The target was a LexA family protein from Sporomusa, possibly a single domain of it.

Target sequence: MSKLSEIFTYLCEYPHSYSPSIREIGKAVGFHSSSTVHAYLQRLENQGFIKRQPGCPRCISVIRHK

Starting antibody Fv, with heavy and light chains each numbered sequentially: VH: EVHLQQSGPELVKPGASVKMSCKTSGYDFNEFAIHWMKQSHGKSLEWIGGIDLRKDEITYNQKFKVRATLTVGRSSSTAYMDLRSLTSEDSAVYYCVRSNTYTLNALNVWGAGTTVTVSS VL: DIVLTQSPGSLTVSLGQRATISCRASESLLDKGKNYLHWYQQKPGQSPKLLIYRATRLLFGIPARFNGSGSGTDFALTINPVEADDVATYFCQQAKKKPYTFGGGTKLEIK

In silico complex, binder last:
Amino acid sequence: MSKLSEIFTYLCEYPHSYSPSIREIGKAVGFHSSSTVHAYLQRLENQGFIKRQPGCPRCISVIRHK
Amino acid sequence: EVHLQQSGPELVKPGASVKMSCKTSGYDFNEFAIHWMKQSHGKSLEWIGGIDLRKDEITYNQKFKVRATLTVGRSSSTAYMDLRSLTSEDSAVYYCVRSNTYTLNALNVWGAGTTVTVSS
Amino acid sequence: DIVLTQSPGSLTVSLGQRATISCRASESLLDKGKNYLHWYQQKPGQSPKLLIYRATRLLFGIPARFNGSGSGTDFALTINPVEADDVATYFCQQAKKKPYTFGGGTKLEIK
Repeated sequence: MSKLSEIFTYLCEYPHSYSPSIREIGKAVGFHSSSTVHAYLQRLENQGFIKRQPGCPRCISVIRHK
Repeated sequence: EVHLQQSGPELVKPGASVKMSCKTSGYDFNEFAIHWMKQSHGKSLEWIGGIDLRKDEITYNQKFKVRATLTVGRSSSTAYMDLRSLTSEDSAVYYCVRSNTYTLNALNVWGAGTTVTVSS
Repeated sequence: DIVLTQSPGSLTVSLGQRATISCRASESLLDKGKNYLHWYQQKPGQSPKLLIYRATRLLFGIPARFNGSGSGTDFALTINPVEADDVATYFCQQAKKKPYTFGGGTKLEIK
């Protein structure tokens, strides 16, 4: 199980209309560093699986492909 | 990457005990649940029990409760299962498995298994 | 305990065909709109691997030819098209109620 997969799954299953914070993501997938979470989110965004808004920490959108 | 390293195969006599280990890496051991599964050759899986490390709660399948003891070493990020009074019916592969709540306790990371053979 | 009944016990298909595996639960696996039913693939000599969680949610990285369906007590795993890499035994598993239980498995083979 890759950490990339775990973050993406957590984003998909988050029970609110807003996205989880960086701290919530780290705790949910077992990371100790927010910089590590940021790195994985950047990889997901570069691959087209999520979209983020600068300056909006709870504005992560999951991009669902058919 | 999340990894569960299980201890090596065990060959034991009827009536013996075996203690197997599951060393975890790549995540915060204290935030997840660890489960133990039995799989007899060519058969399905049975859930033996699990430890929710965040809540510090242990639950057993009643079928195994008398003979199985689940423990953890938090500083070593290692889970253990002690299985006592073995018979030939206990010959199986035993897995440790991590779950998480956000997938409704799906069993998403599996160890490679520990093979226990009980010989007469 | 919740009993999961899989059918068929084994299934042989040609490459490129559709394979459908059924799982029926002895009581509903639905709770608060969510199905506590998961699907696993186990290749010979390997540990099980999670494919689908919550009956229908494809795990990140699993090919789109795997599809989960159903709700409540009746669930299915569909593989379309079947490829050579899909030779394995497939298990459904419930996590609604302890003890967690598994279906008896379905062995998929290629003609």

All structures and binding outcomes here were computed predictions, and none was tested by experiment.

## Mutant 1: heavy 108, light 54 and 60

Heavy N108→Q, light R54→S and light F60→Y together came out behind the starting design, the first baseline, in the prediction. Heavy N108 in CDR-H3 had rested against the target's M1. In CDR-L2, light R54 had formed a salt bridge with target E13, while light F60 lay on a largely hydrophobic patch made of target L4, S5, F8, L44 and F49.

The mutant could not be placed reliably on the target, so its new contacts were unknown. Serine gave up a charge and tyrosine brought a hydroxyl to a greasy surface, but neither could be singled out.

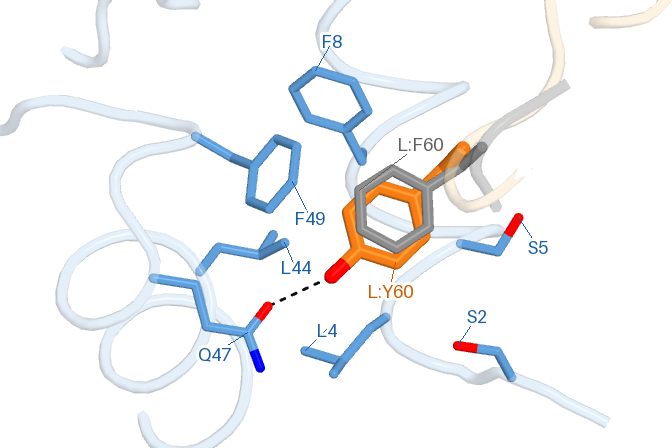
Light F60→Y near target L4, F8, L44 and F49, with the old side chain in gray, the new one in orange and target residues in blue. Throughout, dashed lines are the polar contacts of just the one model drawn; the text goes by what most predictions agree on, which may be fewer bonds.

## Mutant 2: light 57

With light R57→L alone, predicted affinity fell. This CDR-L2 arginine had also been paired with target E13, and leucine offered a carboxylate neither charge nor hydrogen bonds. No dependable binding mode emerged, so it was unclear whether the cost came from losing the salt bridge or from putting a hydrophobic group in polar surroundings. The baseline stayed as it was.

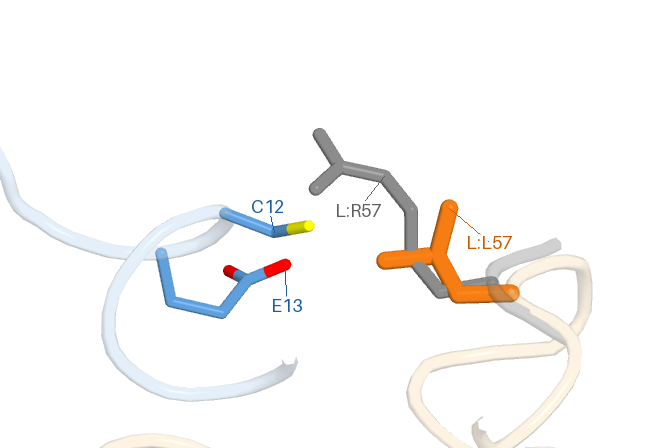
Light R57→L beside target C12 and E13.

## Mutant 3: heavy 32, light 53 and 57

The combination of heavy F32→R, light Y53→V and light R57→Q was predicted to be strongly deleterious. Heavy F32 in CDR-H1 had leaned on target V29 and G30. Light Y53, a framework residue, had covered target T9 and E13 and hydrogen-bonded to the latter, which a short valine could not do. Two polar links to E13 were therefore altered at once, but the model settled on no convincing complex and the blame could not be divided.

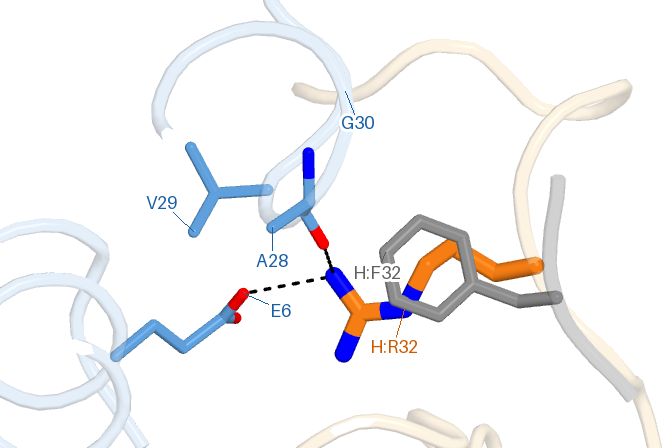
Heavy F32→R with target E6, A28, V29 and G30.

## Mutant 4: heavy 26, light 54

Heavy G26→D with light R54→K came out ahead in the prediction and became the baseline. The CDR-H1 glycine had only grazed target K3, whereas the aspartate made a hydrogen bond to it involving the backbone. Light K54 kept the salt bridge to target E13 that arginine had made. The new bond, with an acid now near a lysine, was a plausible source of the gain, although the two replacements were not tested apart.

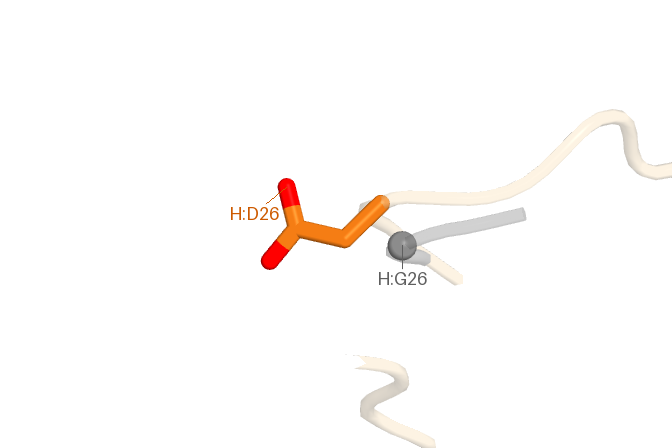
Heavy G26→D, with no target residue near enough to be drawn.

## Mutant 5: heavy 32, 102 and 108

Predicted affinity rose with heavy F32→R, Y102→W and N108→D, and all three were carried forward. Heavy R32 exchanged the phenylalanine's packing on target V29 and G30 for a salt bridge to target E6 and a hydrogen bond to the backbone of target A28. Arginine suited this spot, since its long side chain could serve both a carboxylate and a backbone carbonyl. The same replacement had been in mutant 3, which suggested that the trouble there lay with its light-chain companions.

In CDR-H3, heavy Y102 had covered target T9, Y10 and A28, and the broader tryptophan shifted onto Y10, E13 and A28. Heavy D108 stayed against target M1. Nearby, heavy V2 gained a main-chain hydrogen bond with M1, while heavy E1 let go of target S2 and K3, and heavy D28 lost its backbone bond to target G30. The credit belonged to the set as a whole.

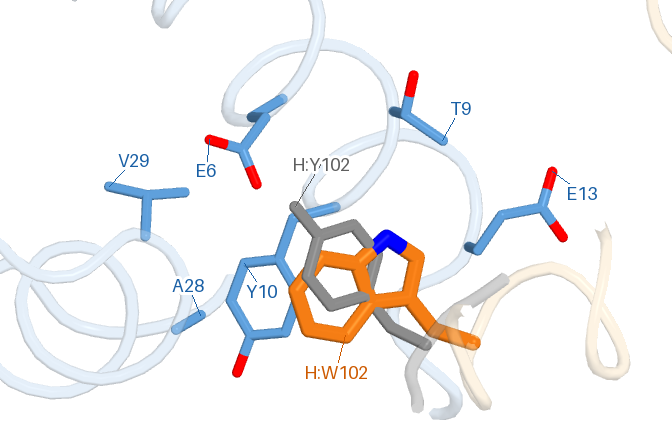
Heavy Y102→W among target T9, Y10, E13 and A28.

## Mutant 6: heavy 31 and 32, light 57

Heavy E31→I, heavy R32→Y and light R57→K made the antibody much less likely to bind, by the model. Heavy E31 had no persistent contact in the baseline, and isoleucine merely brushed target K27 and A28. Light K57 kept the bridge to target E13 and avoided the arginine's close approach to target R64.

Heavy Y32 still hydrogen-bonded to target E6 and the A28 backbone, but it carried no charge, and heavy D108 now sat close to E6. Replacing a salt bridge with a neighbouring like charge seemed the likeliest cost. The baseline was retained.

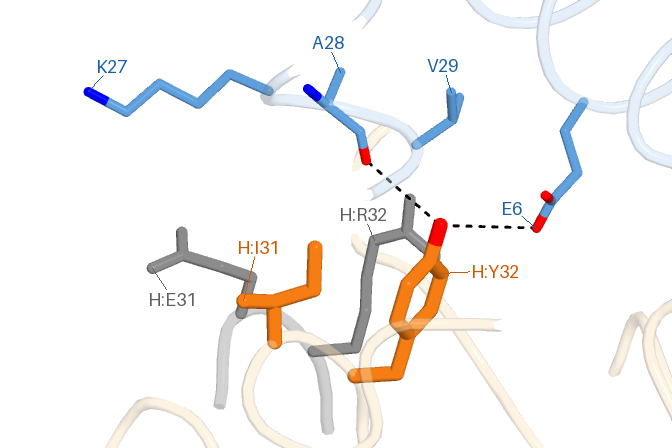
Heavy R32→Y and E31→I with target E6, K27, A28 and V29.

## Mutant 7: heavy 98

The predicted effect of heavy R98→I was strongly negative. This arginine at the base of CDR-H3 had shared target E6 with heavy R32, and without it no trustworthy pose was found. Because it was the only replacement, the position clearly mattered to the model, probably because a short, branched hydrocarbon could neither reach nor neutralise the glutamate.

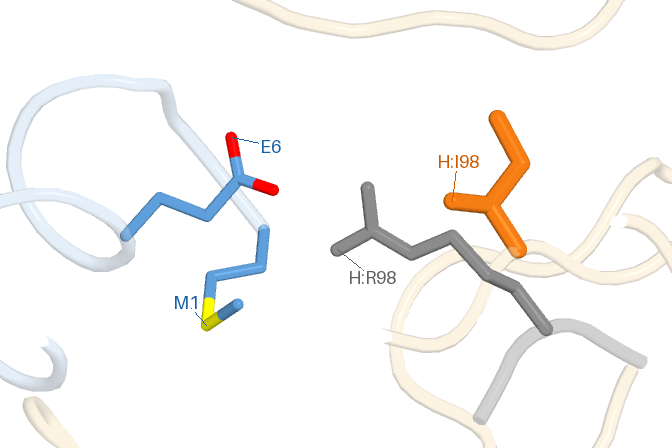
Heavy R98→I near target M1 and E6.

## Mutant 8: heavy 27 and 98, light 60

A mutant carrying heavy Y27→W, heavy R98→K and light F60→Y fell far behind the baseline in the prediction. Heavy Y27 had just touched target K3, and tryptophan added only glancing contact with target V29 and G30. Heavy K98 kept the salt bridge to target E6. Light Y60 stayed on the hydrophobic patch and gained a hydrogen bond to target Q47.

Elsewhere, heavy V2 traded its backbone bond with target M1 for packing on K3, and heavy D108 approached E6. Lysine may have shielded that pair of acids less well than arginine, but the contacts did not account for so large a drop.

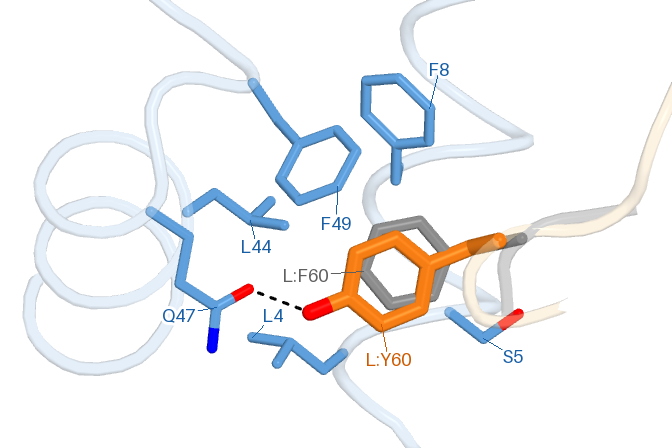
Light F60→Y with target L4, F8, L44, Q47 and F49.

## Mutant 9: heavy 28 and 32

Predicted affinity fell sharply with heavy D28→E and R32→T. Heavy D28 had held no lasting contact, and the longer glutamate only skimmed the target from K27 to G30. Threonine at heavy 32 lost both the bridge to target E6 and the bond to the A28 backbone, a loss that new packing of heavy V109 on target M1 did not offset. As in mutant 6, the result pointed to a need for reach and positive charge at heavy 32.

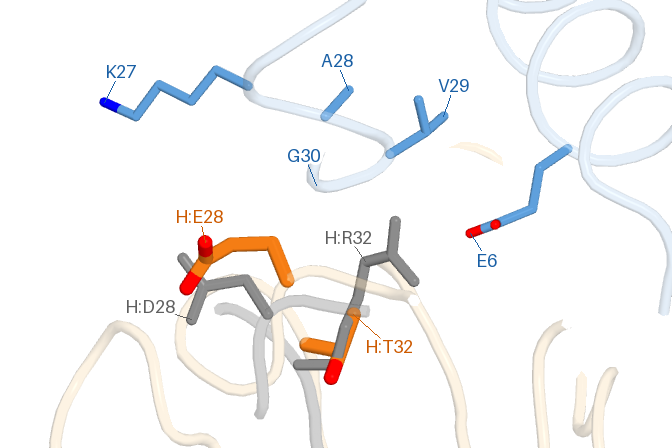
Heavy R32→T and D28→E with target E6 and the stretch from K27 to G30.

## Mutant 10: heavy 109

Heavy V109→W was predicted to be deleterious. The CDR-H3 valine had made only slight contact with target M1, and tryptophan packed against it properly. Heavy E1 also regained its contacts with target S2 and K3, but heavy V2 lost its main-chain bond with M1. The bulky ring may have displaced the target's N-terminus, and the baseline kept its valine.

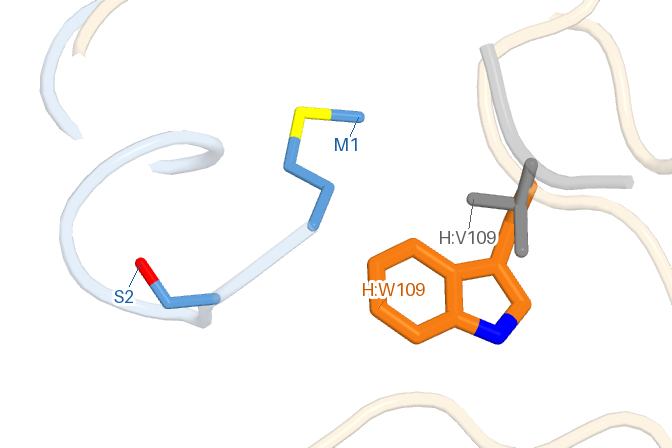
Heavy V109→W beside target M1 and S2.

## Mutant 11: heavy 109 again

The smaller step of heavy V109→I came out behind in the prediction. Isoleucine packed on target M1, heavy E1 settled against target S2, and no contact was lost, so the contacts left the result unexplained. With both larger residues faring worse, extra bulk against this probably mobile terminus appeared to bring no benefit.

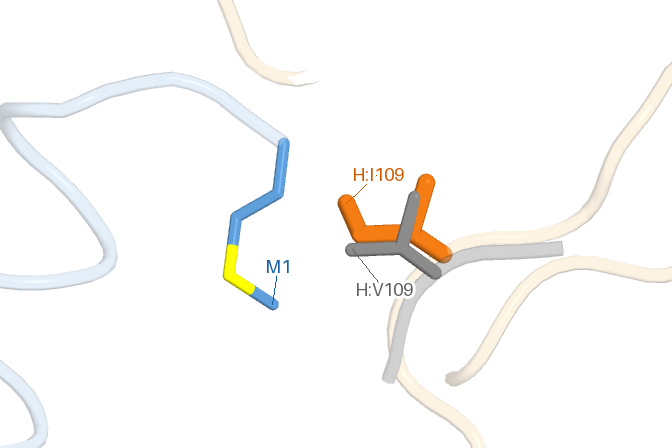
Heavy V109→I beside target M1.

## Mutant 12: heavy 32 and 102, light 54

Restoring the starting residues with heavy R32→F, heavy W102→Y and light K54→R had a large negative predicted effect. Heavy F32 hardly reached target E6 and A28 and made no polar bond with either. Heavy Y102 returned to target T9 and Y10, giving up E13 and A28. Light R54 preserved the bridge to E13, while light L59 slipped off target M1. This supported keeping heavy R32 and W102 as a pair, without establishing what each contributed.

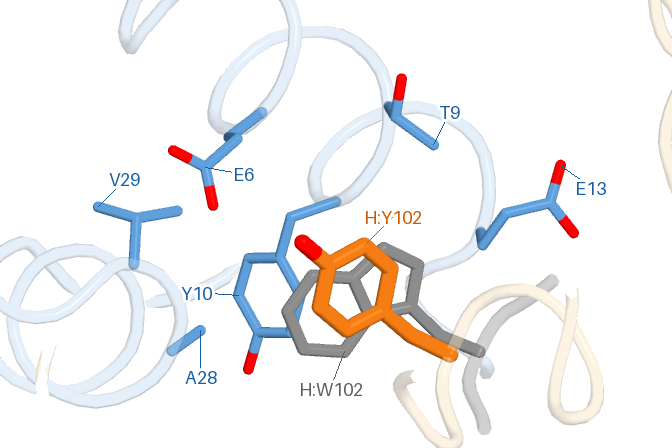
Heavy W102→Y with target T9, Y10, E13 and A28.

## Mutant 13: light 57

On its own, light R57→Q was predicted to be about neutral, and the baseline kept its arginine. That residue had paired with target E13 but also lay near the like charge of target R64. Glutamine gave up both the attraction and the repulsion, remaining in faint contact with E13. Light K54 added packing on E13, and heavy V109 on target M1.

These changes may have cancelled out. The salt bridge from light 57 was evidently dispensable here, so leucine in mutant 2 may have suffered from its hydrophobicity or from the earlier background.

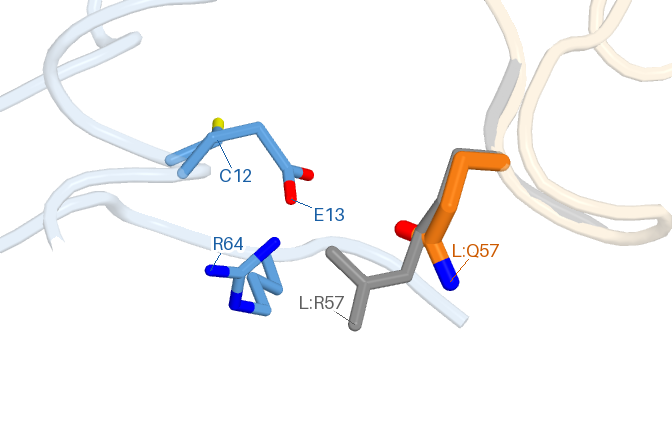
Light R57→Q with target C12, E13 and R64.

## Mutant 14: light 53

By the model, light Y53→L left the antibody far less likely to bind. Tyrosine had laid its ring over target T9 and E13 and donated a hydrogen bond to E13, whereas leucine scarcely touched either. The disturbance spread to the heavy chain, where W102 left target A28 and picked up E6, D108 drew near E6, and V2 lost its bond to target M1, although E1 gained packing on target S2.

The tyrosine therefore seemed to help seat the whole Fv on this target helix. That also made valine at this position a likely culprit in mutant 3.

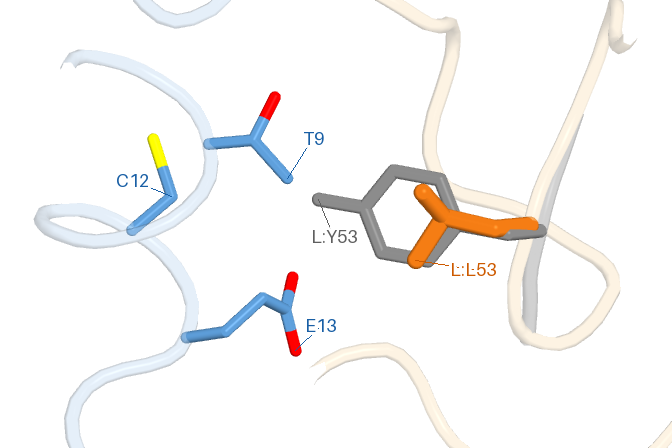
Light Y53→L with target T9, C12 and E13.

## Mutant 15: heavy 28

Heavy D28→T was predicted to be beneficial and entered the baseline. The aspartate had made no stable contact, while threonine packed against target V29, a sensible match for a small, uncharged side chain with a methyl group. Heavy D26 exchanged its backbone hydrogen bond with target K3 for a salt bridge, though it also came near target E6. Heavy V109 closed onto target M1 as light L59 left it. The gain probably reflected both the new packing and this adjustment of CDR-H1.

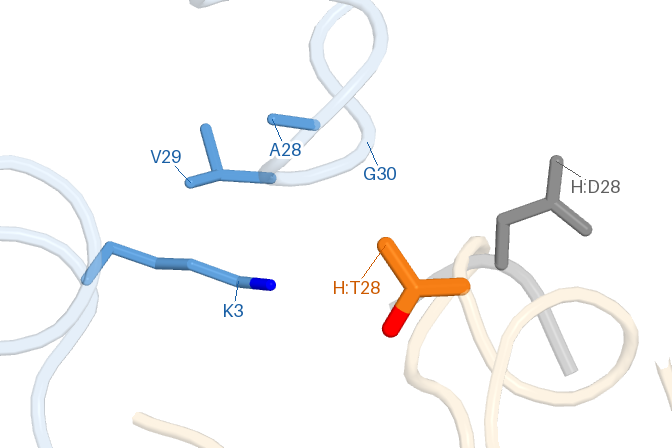
Heavy D28→T with target K3, A28, V29 and G30.

## The resulting design

Mutant 15 was the best design overall, carrying heavy G26→D, D28→T, F32→R, Y102→W and N108→D, with light R54→K. It came out far ahead of the start in the prediction, though its modelled interface was only moderately certain.

Final sequence: VH: EVHLQQSGPELVKPGASVKMSCKTSDYTFNERAIHWMKQSHGKSLEWIGGIDLRKDEITYNQKFKVRATLTVGRSSSTAYMDLRSLTSEDSAVYYCVRSNTWTLNALDVWGAGTTVTVSS VL: DIVLTQSPGSLTVSLGQRATISCRASESLLDKGKNYLHWYQQKPGQSPKLLIYKATRLLFGIPARFNGSGSGTDFALTINPVEADDVATYFCQQAKKKPYTFGGGTKLEIK

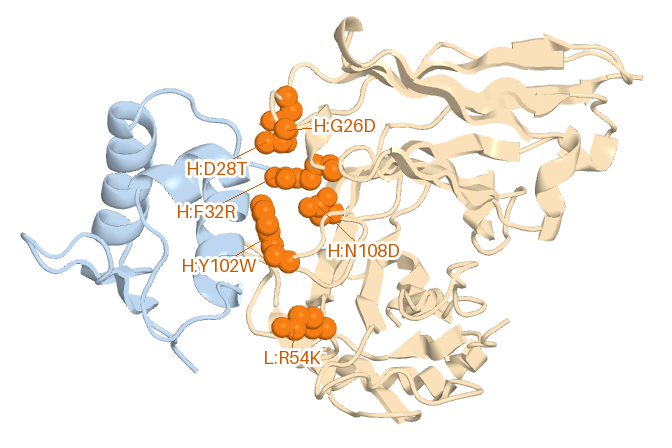
The final complex, with the target in pale blue, the antibody in pale orange and side chains that differ from the start as orange spheres.

The predictions favored an interface built around the target's helical glutamates, E6 and E13. At E6 they favored arginines at heavy 32 and 98, and every mutant that removed either from the baseline did much worse. At E13 they favored tyrosine at light 53, supported by a basic residue at light 54, while light 57 tolerated glutamine as well as arginine.

Around those anchors, the favored design placed tryptophan at heavy 102 over target Y10, E13 and A28, and phenylalanine at light 60 on the L4, F8, L44 and F49 patch, though neither position was varied alone. It also had an acid at heavy 26 for target K3 and a small neutral residue at heavy 28 for target V29.

The predictions argued against aliphatic residues at heavy 98, light 53 or light 57, uncharged residues at heavy 32, and added bulk at heavy 109. Heavy D108 also drifted toward target E6 in several of the poorest mutants, so any acid placed near that glutamate would probably need the arginines kept beside it.